The target is a DUF465 domain-containing protein.

Target sequence: MATEDPGKIAAQLVELRVEHRDLDEAIARLAADRGADELTLKRLKKRKLRIKDMITALESRLIPDLDA

Starting antibody Fv, numbered sequentially along each chain: VH: QVQLQESGPGLVKPSETLSLTCTVSGGSINSDDYSWGWIRQPPGKGLEWIGSIYYEGATNYNPSLKSRVTISVDTSKNQFSLKMNSMTAADTAVYYCARQDESFSPDDFGSYGPYIDYWGQGTLVTVSS VL: QSALTQPPSVSGAPGQRVAISCTGSSANPGSPRRVHWYQQLPRTAPKLLIYGSSLRPSGVPDRFSGSQSGTSASLVITGLQPEDEADYFCQSGSIVTQLIVFGTGTKVTVL

Predicted complex (target, then binder):
Amino acid sequence: MATEDPGKIAAQLVELRVEHRDLDEAIARLAADRGADELTLKRLKKRKLRIKDMITALESRLIPDLDA
Amino acid sequence: QVQLQESGPGLVKPSETLSLTCTVSGGSINSDDYSWGWIRQPPGKGLEWIGSIYYEGATNYNPSLKSRVTISVDTSKNQFSLKMNSMTAADTAVYYCARQDESFSPDDFGSYGPYIDYWGQGTLVTVSS
Amino acid sequence: QSALTQPPSVSGAPGQRVAISCTGSSANPGSPRRVHWYQQLPRTAPKLLIYGSSLRPSGVPDRFSGSQSGTSASLVITGLQPEDEADYFCQSGSIVTQLIVFGTGTKVTVL
Repeated sequence: MATEDPGKIAAQLVELRVEHRDLDEAIARLAADRGADELTLKRLKKRKLRIKDMITALESRLIPDLDA
Repeated sequence: QVQLQESGPGLVKPSETLSLTCTVSGGSINSDDYSWGWIRQPPGKGLEWIGSIYYEGATNYNPSLKSRVTISVDTSKNQFSLKMNSMTAADTAVYYCARQDESFSPDDFGSYGPYIDYWGQGTLVTVSS
Repeated sequence: QSALTQPPSVSGAPGQRVAISCTGSSANPGSPRRVHWYQQLPRTAPKLLIYGSSLRPSGVPDRFSGSQSGTSASLVITGLQPEDEADYFCQSGSIVTQLIVFGTGTKVTVL
């Protein structure tokens, strides 16, 4: 890996949190649509879980003293 | 090591339907980390993404083309396909199939897709009256 | 749909540095999105050159580098070589919509 620059990690977290929120809103809109494609909805939910895992991993790298 | 190969007719009459198939070799189409896409390029011009499909059947389409495009997958043959209705001269292009990488890795910071890691060779489709 | 804007052409002598910009709206390259780059040699299919704004796949020389800031991304070629003469396309995508958008393309000419 190139770097563990905390400023770069924080910037990536901002990006991922925006994407997670946008995805959560898209899932809610699609789930409310009675004609919604169930496969598309399942795929969006999988993607949301993957983004959440990434956020958790990056948060772990950013807060070393808080876990101690 | 993964290879993608387009097949289908090179000449289509106006108003007819284009049908192309992409055969995937050196890897399985059954994967949660990839989706399977179609891109086209009119001669001397830029790239236009058409759409993609996951192995279980979920699709995404370029909104400007969605009304006339269908992408399908046949996992038993390790293939995916493109149908495009109502072809016109403006649809003359080289058509590429592609593997779209959507994998996530905490070790590859900022590396997340979708992006295309493998392209087919491309096949020229001419629409001629 | 909005395309990513690239200069139509750039040129440089062998050994020189050229840079290609990729600019979009707030919905394309910028804070929440990643920019990827493809090289298309004459009469060939494109190939992945840079992904995740700055990462190189195996086999891509380190004279190719990418960066992203704000709503703009850049591909830099240092030590320009005759075989770098090609078309270069940037691309962004959305994890949310899965839509893929390509840049307008840049022809690199080696003088």

All structures and binding outcomes here are computed predictions, not experimental measurements.

The first design combines heavy-chain Y54F/F104V with light-chain S31R and is predicted to be neutral. Heavy-chain F54 still rests against target R43 but lacks the hydroxyl that bonded to R47. In CDR-H3, V104 trades target R50 for R47, I51 and M54, while light-chain R31 forms a new salt bridge with target D22. The antibody also shifts and loses its bonds to target R61, so gains and losses may cancel. The starting design remains the template, the running best on which swaps are made.

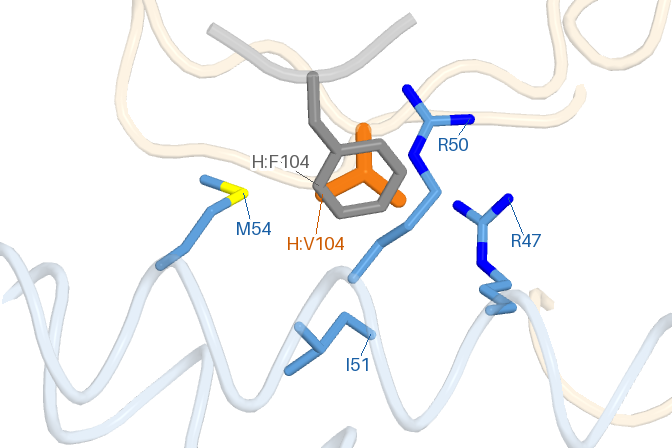
Heavy-chain F104V beside target R47, R50, I51 and M54, with the old side chain gray, the new one orange and target residues blue. In every panel, a dashed line is a polar contact in that particular model; a bond that most other predictions lack is treated as absent in the text.

Heavy-chain Y54I/A58S/S105A ranks far lower than the template. The complex cannot be modelled reliably, so only the old contacts offer clues. The swaps remove an aromatic ring from target R43 and put a polar group where alanine met target L39, either of which could be costly. Heavy-chain S105 had no stable contact.

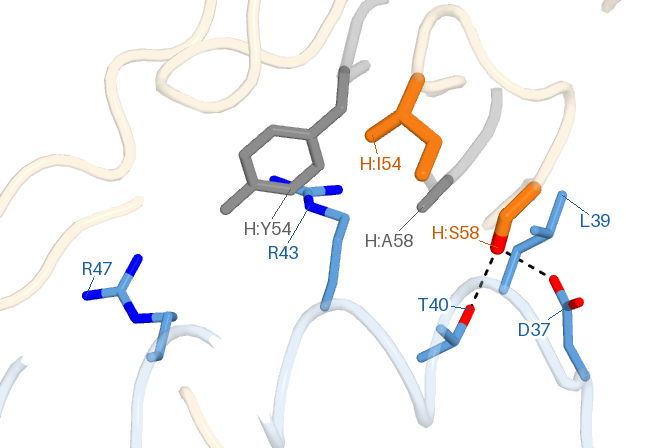
Heavy-chain A58S and Y54I with target L39, T40, R43 and R47.

Predicted affinity is lower for heavy-chain Y54L/F109G with light-chain S31F, again without a dependable structure. Heavy-chain 54 loses its ring, and glycine at 109 leaves nothing to cover hydrophobic target I9 and L58. The light-chain swap adds bulk at a site that had no lasting contact.

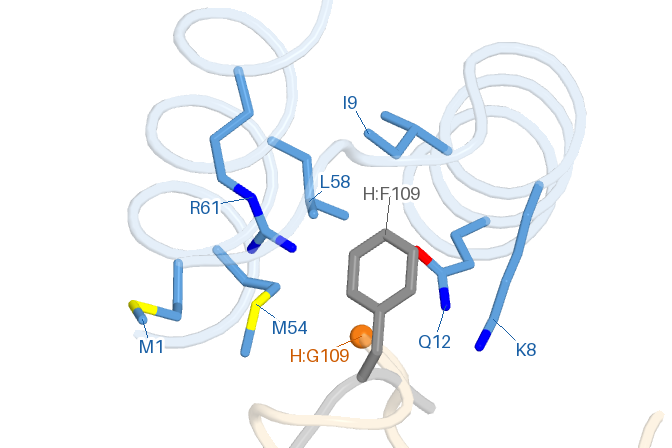
Heavy-chain F109G with target I9, Q12, M54, L58 and R61.

Heavy-chain D32Q with light-chain R33T/V96T is predicted to be deleterious, and its placement is uncertain. Glutamine cannot reproduce the salt bridges from heavy-chain D32 to target R43 and K46, and threonine brings a hydroxyl to the nonpolar contact between light-chain V96 and target L23. Light-chain R33 had only grazed target E19.

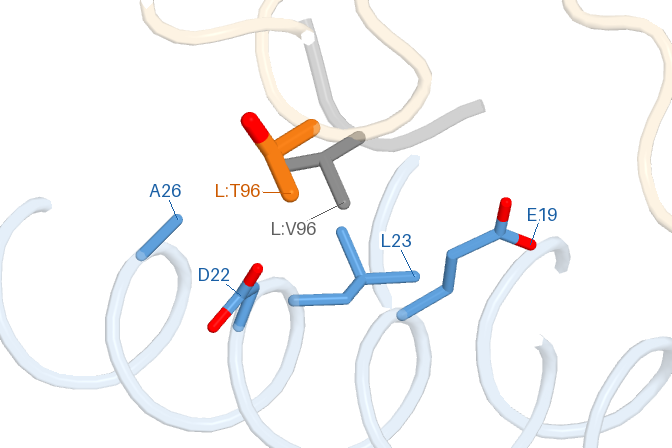
Light-chain V96T near target E19, D22, L23 and A26.

Heavy-chain Y54F/A58V with light-chain R34H ranks higher and becomes the template. In CDR-H2, F54 keeps a ring against target R43, and the larger V58 reaches target T40 as well as L39. Light-chain H34 replaces salt bridges to target E15 and E19 with a hydrogen bond to E15. As the antibody resettles, it gives up its bonds to target R61, while heavy-chain E102 and F104 engage R47. The fuller fit of valine may help, but no swap is isolated.

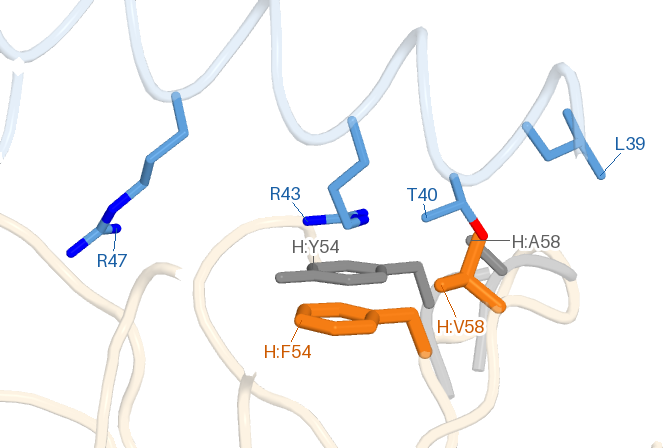
Heavy-chain A58V and Y54F against target L39, T40, R43 and R47.

Heavy-chain F54I/F104W/F109L is predicted to be strongly deleterious and yields no trustworthy complex. Aliphatic side chains replace the rings that lay against target R43 and around A57 and L58. Tryptophan may also be too bulky for the space F104 filled among target R47, R50, I51 and M54.

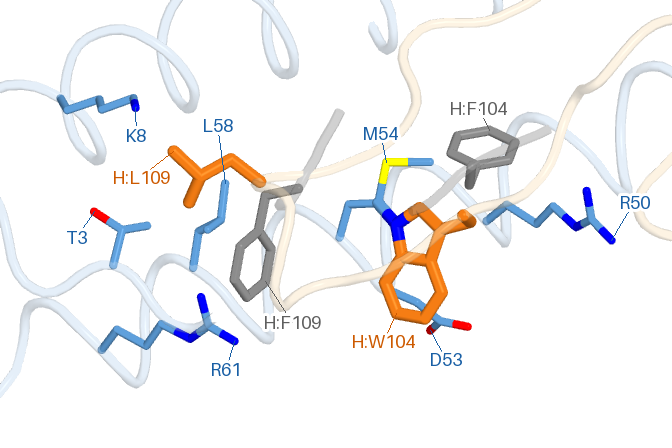
Heavy-chain F109L and F104W with target R50, D53, M54, L58 and R61.

With heavy-chain D32W/F104L and light-chain H34R, predicted affinity is higher, and all three swaps carry into the template. In CDR-H1, W32 gives up salt bridges to target R43 and K46, keeps the backbone hydrogen bond to R43, and lies across R43, K46, R47 and R50. These basic side chains have long nonpolar stems, which plausibly suit a broad ring. Heavy-chain L104 retains the partners of the phenylalanine, and light-chain R34 restores the salt bridge to target E15. Heavy-chain Y112 also gains contact with target L16 and M54.

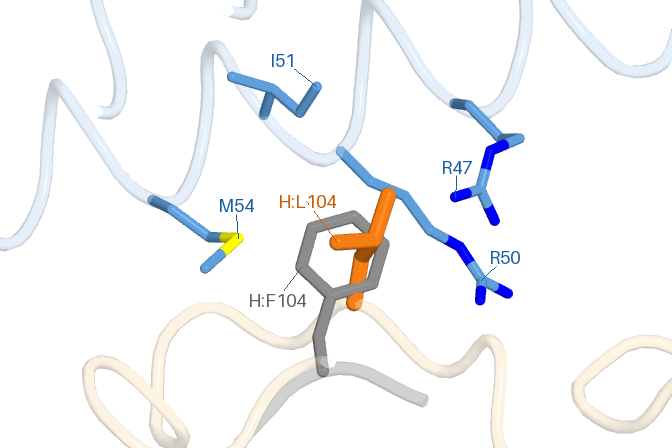
Heavy-chain F104L among target R47, R50, I51 and M54.

Heavy-chain L104Q alone ranks far lower. Glutamine still meets target R50 and M54 but loses R47 and I51. Since it is similar in size to leucine, the likely problem is a polar amide in a largely hydrophobic site.

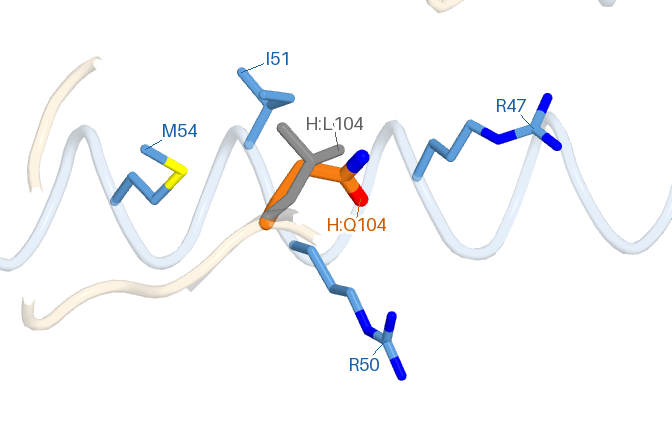
Heavy-chain L104Q among target R47, R50, I51 and M54.

Another single swap, heavy-chain V58H, gives much lower predicted affinity. Histidine gains a hydrogen bond to target T40 but leaves L39. Farther away, heavy-chain L104 loses target I51 and M54, and W32 loses R50. The larger, polar ring appears to disturb the fit beyond its own site.

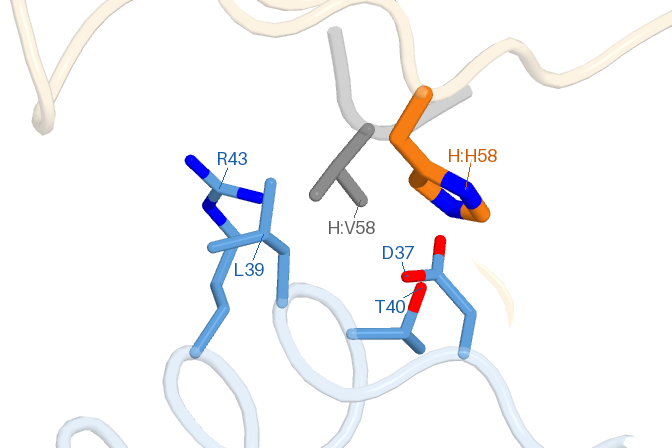
Heavy-chain V58H beside target D37, L39, T40 and R43.

Heavy-chain D33Q/P106K with light-chain I95D ranks far lower, with no reliable binding arrangement. Heavy-chain D33 had formed a salt bridge with target R50, and P106 had touched D53 while probably stiffening CDR-H3. Aspartate at light-chain 95 would put a negative charge where isoleucine lay against target E19, inviting repulsion.

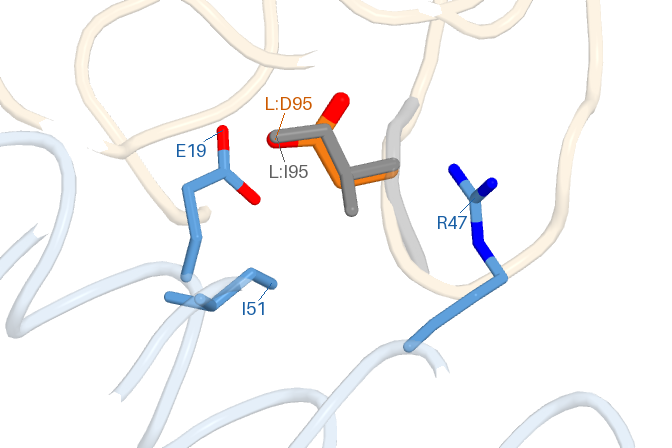
Light-chain I95D, laid onto the template's pose, with target E19, R47 and I51.

Heavy-chain W32D/F109G with light-chain Q98I is predicted to be deleterious. Heavy-chain D32 recovers its salt bridges to target R43 and K46 but loses the broad coverage of tryptophan. Heavy-chain G109 gives up target A57, L58 and R61 and only brushes Q12, while light-chain I98 loses target R47. The restored charge pairs apparently cannot offset the combined losses.

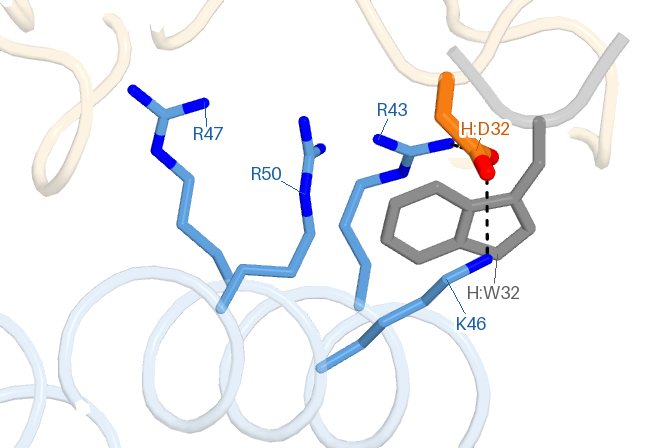
Heavy-chain W32D facing target R43, K46, R47 and R50.

Heavy-chain E102A is predicted to be neutral, so the template stays. The hydrogen bond to target R47 involves the backbone and survives, suggesting that the glutamate side chain adds little. Light-chain R33 gains a salt bridge with target E19, while light-chain I95 and Q98 lose interactions with R47.

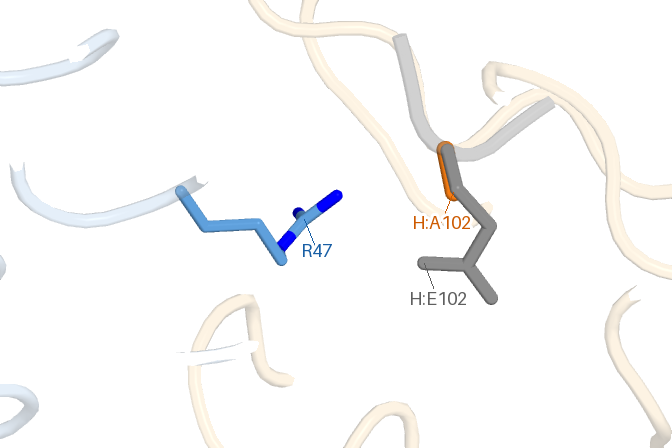
Heavy-chain E102A next to target R47.

Predicted affinity is far lower with heavy-chain D33T/S105G/F109W, and the complex is too uncertain to interpret. Threonine cannot keep the salt bridge to target R50. Glycine may loosen CDR-H3, and tryptophan may crowd target A57, L58 and R61, so the cause remains open.

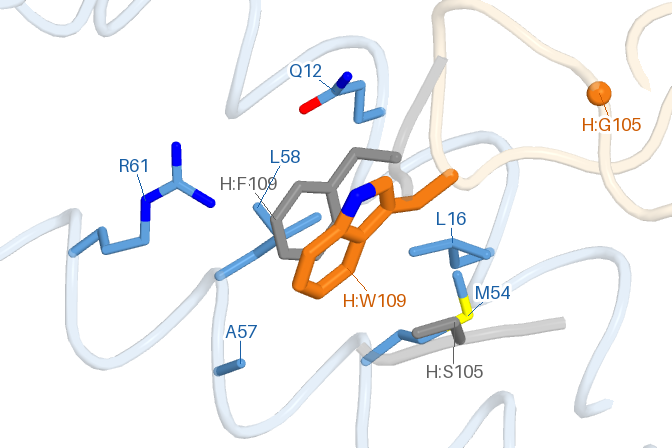
Heavy-chain F109W and S105G with target M54, A57, L58 and R61.

Heavy-chain S105G/F109M/Y112G is predicted to be strongly deleterious. Heavy-chain 105 stays marginal, but M109 leaves target A57, L58 and R61 and merely skims Q12, and G112 no longer covers L16 and M54. Heavy-chain W32 and D33 also let go of target R50. Losing both rings while adding glycines probably costs CDR-H3 surface and shape together.

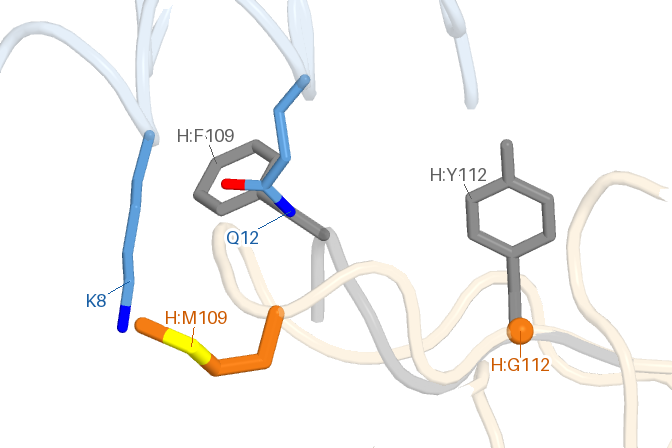
Heavy-chain F109M and Y112G near target K8 and Q12, with the old binder laid onto the new pose.

Heavy-chain L104W/D108M/G110Q ranks much lower. Tryptophan keeps target R50, I51 and M54 but loses R47, and neither M108 nor Q110 makes a firm contact. Heavy-chain P106 and Y112 also lose their target contacts, consistent with added bulk displacing the loop.

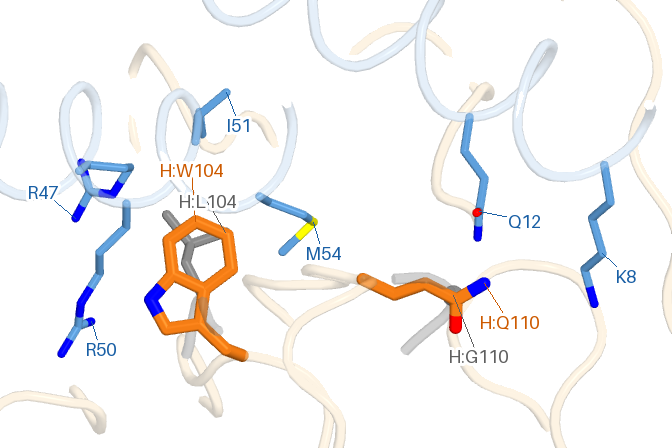
Heavy-chain L104W and G110Q with target Q12, R47, R50, I51 and M54.

Heavy-chain E102N is predicted to be beneficial and becomes the template. The backbone bond to target R47 persists as the antibody repositions. Heavy-chain D108 gains a backbone hydrogen bond to target Q12, and S111 bonds to E19 and R47, while P106 and Y112 lose contacts. Alanine was neutral here, so removing the charge is not a sufficient explanation. Asparagine may favor a different loop arrangement, though its own contact does not show why.

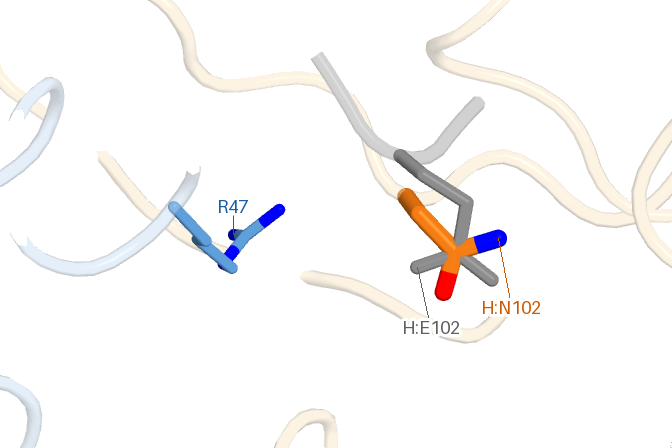
Heavy-chain E102N next to target R47.

This last template is the best design overall. It carries heavy-chain D32W/Y54F/A58V/E102N/F104L, ranks far higher than the start and has a confidently predicted interface.

Final sequences: VH: QVQLQESGPGLVKPSETLSLTCTVSGGSINSWDYSWGWIRQPPGKGLEWIGSIFYEGVTNYNPSLKSRVTISVDTSKNQFSLKMNSMTAADTAVYYCARQDNSLSPDDFGSYGPYIDYWGQGTLVTVSS VL: QSALTQPPSVSGAPGQRVAISCTGSSANPGSPRRVHWYQQLPRTAPKLLIYGSSLRPSGVPDRFSGSQSGTSASLVITGLQPEDEADYFCQSGSIVTQLIVFGTGTKVTVL

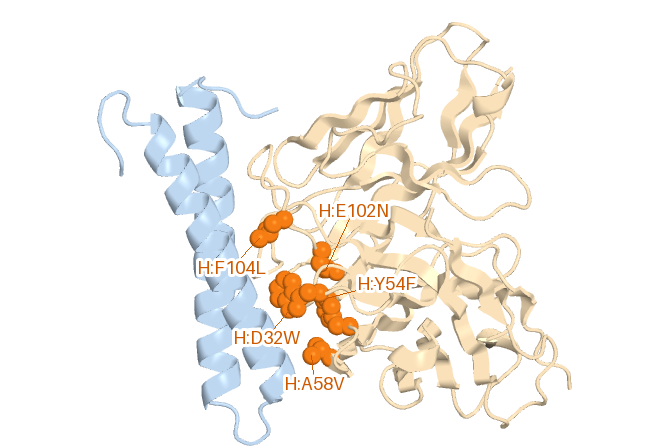
The final complex, with the target pale blue, the binder pale orange and side chains that differ from the start as orange spheres.

The predictions favor a binder that covers the target's helical surface with well-fitted nonpolar side chains and adds selected charge pairs. The single swaps give the clearest guidance. Heavy-chain 104 favors leucine over polar glutamine against target R47, R50, I51 and M54, and heavy-chain 58 favors compact valine over histidine at L39 and T40. At heavy-chain 102, asparagine ranks above glutamate and alanine.

Combined swaps more tentatively support aromatic rings at heavy-chain 32 and 54, over the basic stretch from target R43 to R50, and phenylalanine at heavy-chain 109, against M54, A57, L58 and R61. The best model also keeps salt bridges from heavy-chain D33 and E56 to target R50 and R43, and from light-chain R34 to target E15. Light-chain I95 and V96 supply nonpolar contact around target E19 and L23.

The predictions argue against polar side chains at the nonpolar contacts. Every design with tryptophan at heavy-chain 104, an aliphatic residue at 54, or a replacement for D33 or F109 also ranks lower, although those swaps always come with others.